# Replacements in a minibinder against a DUF3806 domain-containing protein

The target was a DUF3806 domain-containing protein from Micrococcales.

Target sequence: MGILQRWRRRDDDGDHGEVAGRPVDDADLEHVEEVAARPLTGEEEARLESYRLRYAKHDIDPADLASIARAWSAALGRDDEAEAAEVVTVVATAVGDHLVGTGYRWVVSTDPFGTDLAVEPPRRGVPVVVRTLVAVRWMQREQGWIENVVGHLARAARR

Starting binder sequence: QPNYLSLREILKVLMKAVAEYFGKEEAEEIREKIEELFDNGDYDKLKKKVGSVRERVKEKKKEQ

A model of the two together, with the target as the first chain:
């Protein structure tokens, strides 16, 4: 599954702006192109469920942000790159499930960087691709963000 | 809106700069590599790749 194939399918009807001759400005950077979102297929729902089965191994209850934060801190303490993909996936799934409990819904999001699971807020807004939210913080070994960042997203959903 | 930036937002900004300074073909090649590293969960290599691309853009800006 490659980004090139999906990216090539974004060329459609007469919405072709003249991009080659225009400088990129701050407004373009702040209003990046919208993400295409769709429901999960049965196979994608099964894959999501397979991630949820891993919660017990990490002592995660997605309704309890503190449990997610403890699993995150423990994984950073082990600092085992062989675990990185599992940790990012399980924590991202738990964050997504937590947000669904606050009003978000699971979707599949496609943008120029690919297709991945995301959670969409109840009012119009950009889906949160949970793996990328978590992955950047693994790359930076960031502690202490889960309750703050996820709590903020949950409060934004209620507005 | 601090603290909830994701990798996708960071990469969108970076890849627009790559396309501007190095062209669309280079940007597509780099995007493919980044997606591969991300899909494989190879985050240490991903961090190194993103860092190296940022430095290339930074150096190209200085040449203006």
């Amino acid at each position: 599954m490659g980004i090139l194939q999906r990216w090539r399918r974004r060329d459609d009807d007469g919405d072709h702006g003249e991009v080659a001759g225009r400088p990129v400005d701050d407004a373009d950077l702040e209003h990046v192109e919208e993400v295409a979102a769709r429901p999960l297929t049965g196979e994608e729902e099964a894959r999501l469920e397979s991630y949820r089965l891993r919660y017990a191994k990490h002592d995660i209850d997605p309704a309890d942000l503190a449990s997610i934060a403890r699993a995150w801190s423990a994984a950073l303490g082990r600092d085992d790159e062989a675990e990185a993909a599992e940790v990012v996936t399980v924590v991202a799934t738990a964050v997504g499930d937590h947000l669904v409990g606050t009003g978000y819904r699971w979707v599949v999001s496609t943008d120029p960087f690919g297709t991945d699971l995301a959670v969409e807020p109840p009012r119009r807004g950009v889906p949160v691709v949970v793996r990328t939210l978590v992955a950047v913080r693994w790359m930076q070994r960031e502690q202490g963000w889960i309750e703050n960042v996820v709590g903020h997203l949950a409060r934004a959903a209620r507005r | 809106q601090p603290n909830y930036l994701s990798l996708r937002e960071i990469l969108k900004v970076l890849m627009k700069a790559v396309a501007e300074y190095f062209g669309k073909e280079e940007a597509e090649e780099i995007r493919e590599k980044i997606e591969e590293l991300f899909d494989n969960g190879d985050y240490d290599k991903l961090k190194k790749k993103v860092g190296s691309v940022r430095e290339r853009v930074k150096e190209k800006k200085k040449e203006q």

Every structure and every effect on binding described here was computed, and none was measured in an experiment.

## Step 1: L5I/L7A/E28Q/E32D

Predicted affinity fell with L5I/L7A/E28Q/E32D, so the starting design remained the baseline. Binder L7 had shared a backbone hydrogen bond with target T132 and rested against T132 and M139, whereas A7 reached only target V136. The binder shifted, position 5 lost its backbone hydrogen bond to target R137, and binder R8 replaced S6 as a hydrogen-bond partner of T132. Positions 28 and 32 had no lasting target contact, making the changes at 5 and 7 the likelier cause.

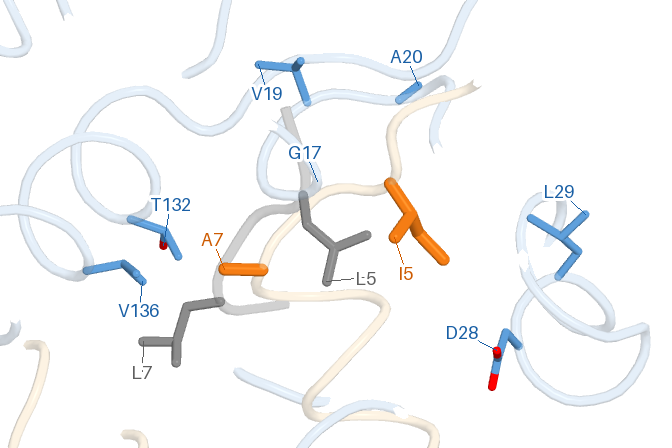
L5I/L7A near target T132 and V136, with the old binder laid onto the new pose, old side chains in gray, new ones in orange and target residues in blue. The close-ups each come from a single predicted structure, whose polar contacts are dashed; the text counts only contacts that most of the models share.

## Step 2: L5V/S6E/L7V/K24Q

L5V/S6E/L7V/K24Q gave a far poorer predicted binder and was dropped. Binder residues 5 to 7, where the opening loop entered helix 1, had hydrogen-bonded to target R137 and T132, while K24 in helix 2 had no regular partner. The variant could not be placed reliably on the target. Two β-branched valines and a new charge may have disturbed this junction, but their effects were not separated.

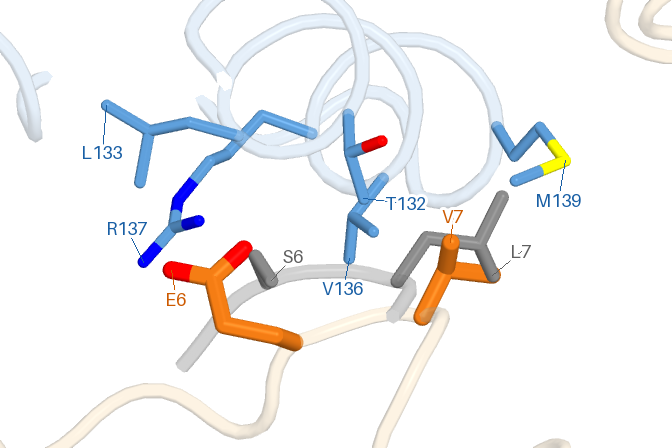
S6E/L7V with target T132, L133, V136, R137 and M139.

## Step 3: L11D

L11D alone lowered predicted affinity and was not kept. In helix 1, binder L11 had lain against the ring of target F113. With aspartate there, the binding position became uncertain. A carboxylate is costly to remove from water and probably made a poor substitute for leucine beside an aromatic ring.

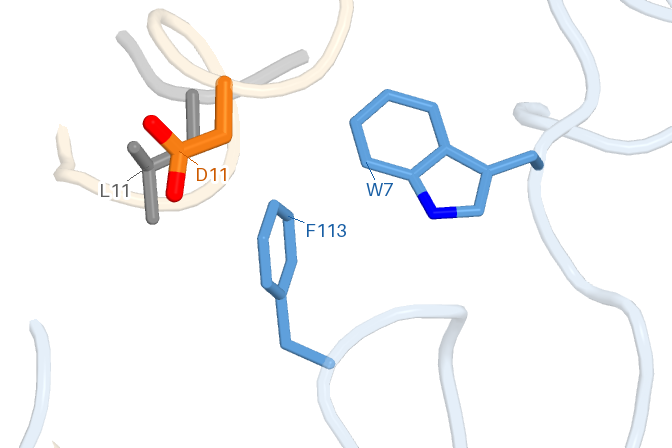
L11D with target W7 and F113.

## Step 4: Y4A/V13P/E20K

With Y4A/V13P/E20K, predicted affinity rose, and the variant became the baseline. Binder Y4 had leaned on target H152 and L153, while A4 only grazed L133, R137, V149 and L153. In the shifted complex, binder P2 met target N148 and V149, although S6 lost its hydrogen bond to target T132 and M15 left target F113. The smaller residue may have let the loop settle differently. P13 and K20 in helix 1 made no persistent target contact, but could have contributed indirectly.

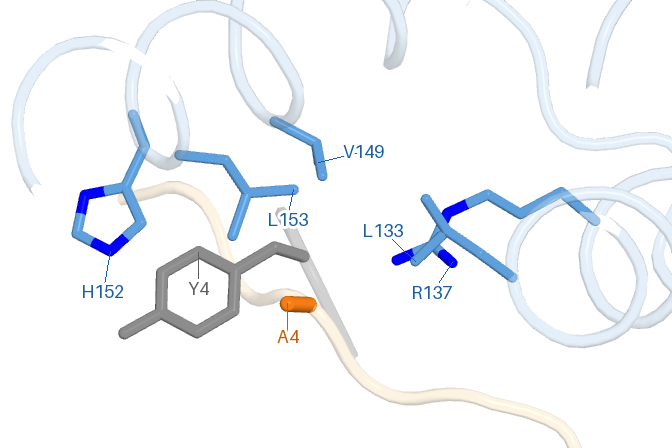
Y4A among target L133, R137, V149, H152 and L153.

## Step 5: K12R/A17G/E28K/V50I

K12R/A17G/E28K/V50I produced a better predicted binder, and all four replacements were carried forward. Binder K12 had brushed target F113, but none of the new residues, spread over the three helices, engaged the target consistently. The binder moved, and its D39 lost a salt bridge to target R131. The contacts did not explain the gain.

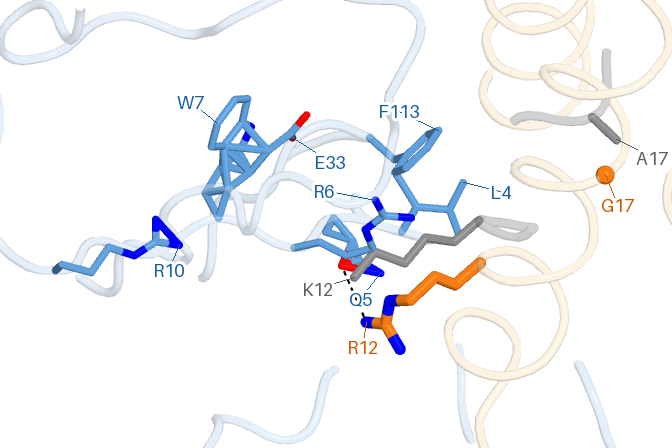
K12R/A17G with target residues including W7, R10 and F113.

## Step 6: N3D/F38R/Y43F/K47E

Predicted affinity fell sharply after N3D/F38R/Y43F/K47E, leaving the baseline unchanged. Binder F38 in helix 2 had covered target R131, T132 and A135, and Y43 in helix 3 had nestled among target A84, V88, A135, W138 and M139. Binder K47 had hydrogen-bonded to the M139 backbone, and N3 had made a backbone hydrogen bond to target R137. No dependable complex emerged for the variant. Putting a charge in place of the F38 ring was one plausible cost among several.

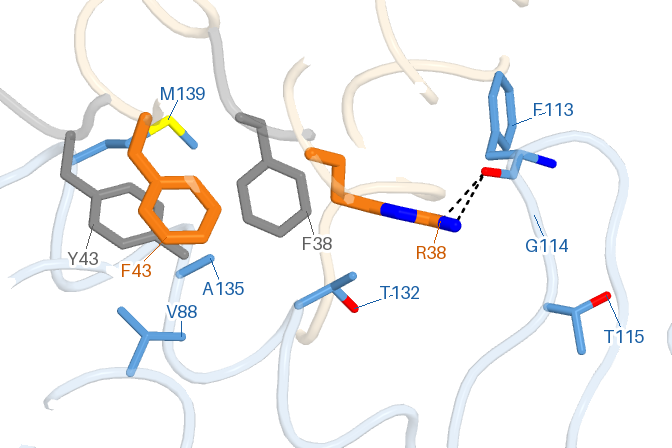
F38R/Y43F near target V88, T132, A135 and M139.

## Step 7: S6T

S6T raised predicted affinity and entered the baseline. In the loop just before helix 1, serine had contacted target T132, while threonine reached both T132 and L133. Its extra methyl group probably supplied useful nonpolar contact without giving up the hydroxyl. The gain came despite a shift that separated binder I10 from target V136.

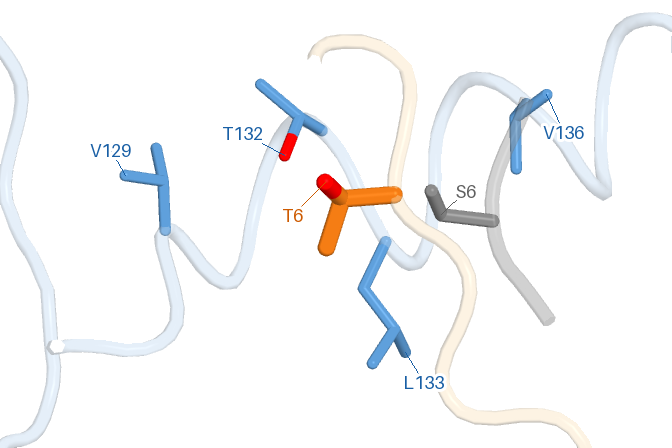
S6T with target V129, T132, L133 and V136.

## Step 8: K16E/Y43H/D44I

The K16E/Y43H/D44I variant was a much poorer predicted binder and was set aside. Binder Y43 had occupied the nonpolar patch of target A84, V88, A135 and W138. Its neighbor D44 had formed a salt bridge with target R141 and a backbone hydrogen bond to E81, despite E81's like charge. Binder K16 had no stable contact. The variant's placement was unresolved, but isoleucine could not keep the salt bridge, and the smaller, polar histidine may have suited the patch poorly.

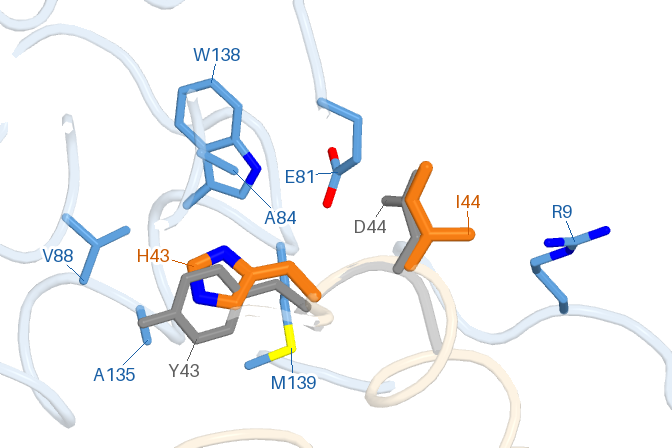
Y43H/D44I laid onto the earlier design's pose, near target E81, A84, V88, A135 and W138.

## Step 9: N3I

Predicted affinity rose with N3I, which was retained. By this point binder N3 had no consistent target contact. I3 lay against target V149 and H152 and restored the backbone hydrogen bond to R137, while binder L7 and I10 both gained contact with target V136. A nonpolar side chain seemed to secure the opening loop against the target helix, possibly helping to seat helix 1 as well.

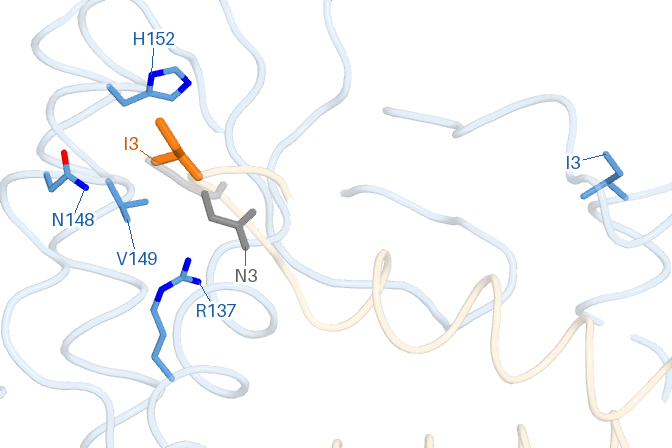
N3I near target R137, N148, V149 and H152.

## Step 10: R8M

R8M caused a large fall in predicted affinity, so arginine stayed. In helix 1, binder R8 had combined a salt bridge to target D111 with contact to F113. Methionine touched target P112 and F113 but offered no charge. The binder also shifted, losing the backbone hydrogen bond from I3 to target R137 and the contacts of A4 and T6 with target L153 and T132, respectively. Losing a polar anchor apparently loosened the neighboring loop.

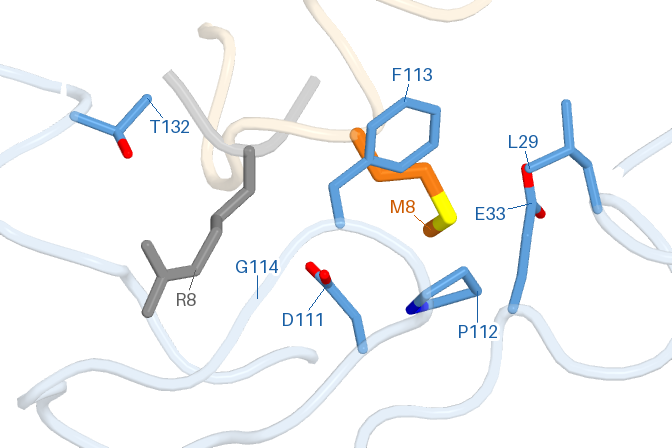
R8M near target D111, P112, F113 and T132.

## Step 11: A4F/E35F/D42Y

A4F/E35F/D42Y made a poorer predicted binder and was not adopted. Binder F4 contacted target H152 as well as L153, and F35 in helix 2 rested on target F113, which E35 had only skimmed. Loop residue 42 remained at the fringe of target E81, and binder R8 gained contact with target V129. These added contacts did not account for the decline, although the bulkier rings may have forced a less favorable fit.

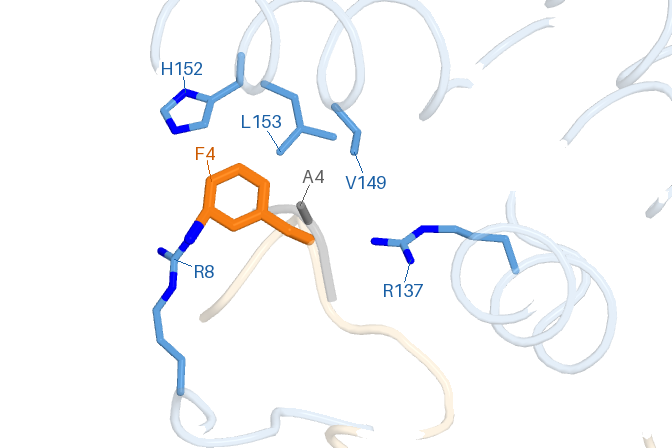
A4F near target R137, V149, H152 and L153, with the old binder laid onto the new pose.

## Step 12: R31K

R31K left predicted affinity about level, and the baseline kept R31. From helix 2, lysine preserved the contact with target F113 and added a hydrogen bond to the backbone of target P112, while binder M15 slipped away from F113. Gain and loss may have balanced, with either long, positive side chain serving here.

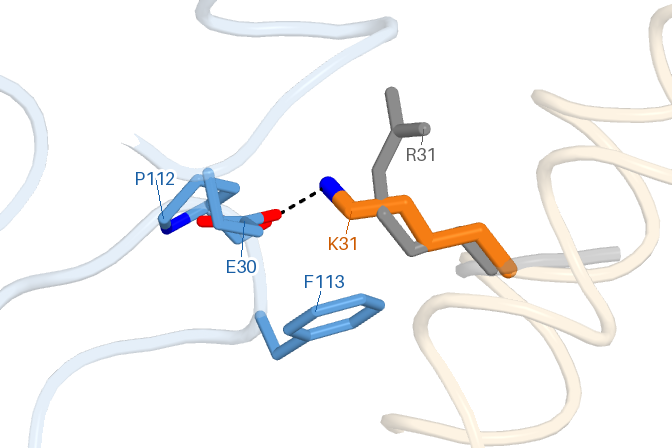
R31K with target E30, P112 and F113.

## Step 13: L5H/L11Q/E29K

Predicted affinity fell steeply with L5H/L11Q/E29K, and the set was discarded. Binder H5 lacked the backbone hydrogen bond that L5 had made to target R137 and only brushed T132. Q11 still met target F113, though with a more polar side chain, and position 29 stayed out of the interface. Binder I3 also lost target H152, and L7 lost target V136. A displaced loop, a poorer partner for F113, or both could have been responsible.

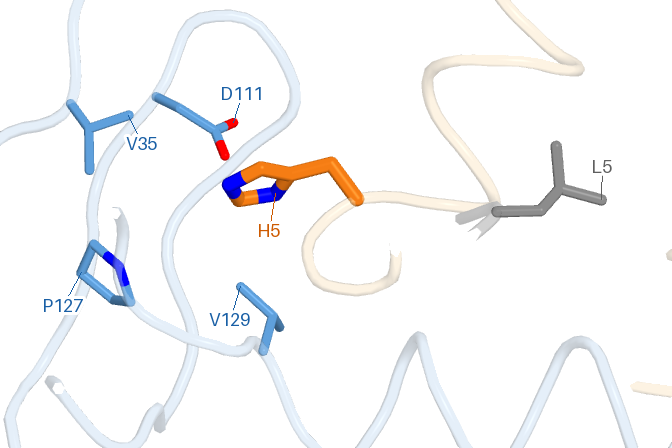
L5H with target V35, D111, P127 and V129, with the old binder laid onto the new pose.

## Step 14: L7I/R8T/R12E/E26W

L7I/R8T/R12E/E26W yielded a far poorer predicted binder, and the baseline stood. Binder L7 had shared a backbone hydrogen bond with target T132 and touched V136, R8 had paired with target D111, and both R8 and R12 had flanked target F113. E26 had no regular partner. The new complex was too uncertain to interpret. Removing two positive charges near the acidic D111 was a likely cost, in line with step 10, but was not isolated.

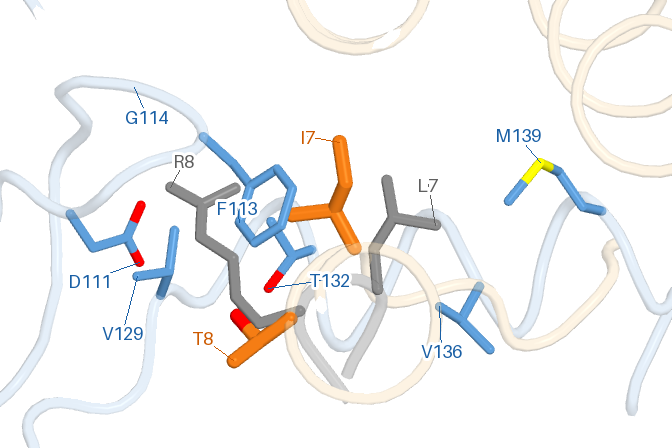
L7I/R8T laid onto the earlier design's pose, near target D111, F113, T132 and V136.

## Step 15: R8E

With R8E, predicted affinity fell, and the replacement was rejected. The salt bridge to target D111 gave way to two negative charges close together. Binder E8 nevertheless contacted target F113, V129 and T132 and hydrogen-bonded to T132. That bond, together with the surviving loop contacts, may explain why reversing the charge cost less than introducing methionine had.

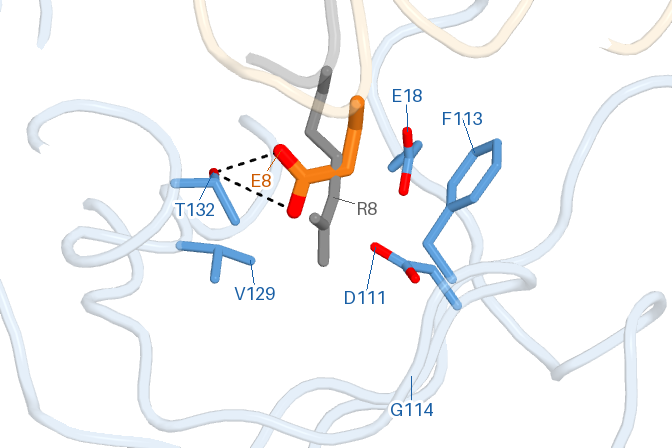
R8E near target D111, F113, V129 and T132.

## Step 16: L5M

Predicted affinity was essentially unchanged by L5M, so leucine remained. Binder M5 kept the backbone hydrogen bond to target R137, although L7 moved off target V136. Because the bond used the main chain, another nonpolar residue of similar size could plausibly support it.

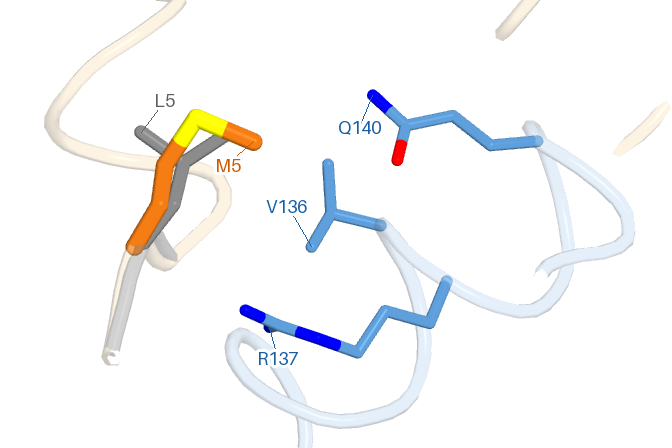
L5M with target V136, R137 and Q140.

## Step 17: I3M/E35D/D39G/L46A

I3M/E35D/D39G/L46A was a much poorer predicted binder and was not carried forward. Binder M3 retained the contacts of I3 and added target N148, while positions 35 and 39 stayed marginal. In helix 3, A46 scarcely reached target M139, on which L46 had rested. Binder A4 also lost target L153, and T6 lost target T132 and L133. Reduced cover of M139 or a flexible glycine in helix 2 may have mattered, but no single cause was established.

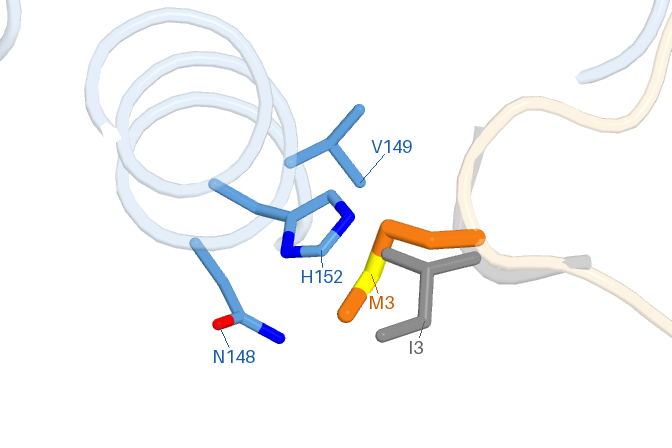
I3M with target N148, V149 and H152.

## The final design

The best design was the baseline reached in step 9, a far better predicted binder than the start, with a confidently modelled interface. It carried N3I/Y4A/S6T/K12R/V13P/A17G/E20K/E28K/V50I.

Final binder sequence: QPIALTLREILRPLMKGVAKYFGKEEAKEIREKIEELFDNGDYDKLKKKIGSVRERVKEKKKEQ

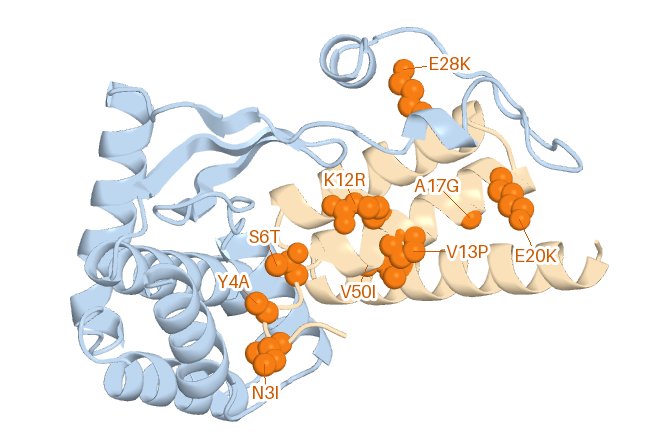
The whole final complex, with the target in pale blue, the binder in pale orange and side chains that differ from the start as orange spheres.

## What the target wanted from a binder

The predictions favored a closely seated opening loop, with nonpolar isoleucine at binder position 3 against target V149 and H152, and threonine at 6 against target T132 and L133. Backbone hydrogen bonds tied binder residues 3 and 5 to target R137, and L7 to T132. Leucine or methionine suited position 5. A small residue at 4 and leucine at 7 were supported only by combined replacements.

Around target F113, the predictions favored binder R8, paired with target D111, and nonpolar leucine at 11. Binder R12 and M15 added contact, and either arginine or lysine served at 31. The rest of the interface used aromatic F38 and Y43 around target A135, acidic D44 beside target R141, and L46 and K47 against target M139, although none of these five was varied alone.

The clearest things to avoid were methionine or glutamate at binder position 8 and aspartate at 11. Combinations that disturbed the backbone bonds at 5 and 7, or replaced the contact residues from 38 to 47, also lowered predicted affinity, as did adding aromatic bulk at 4, 35 and 42 together.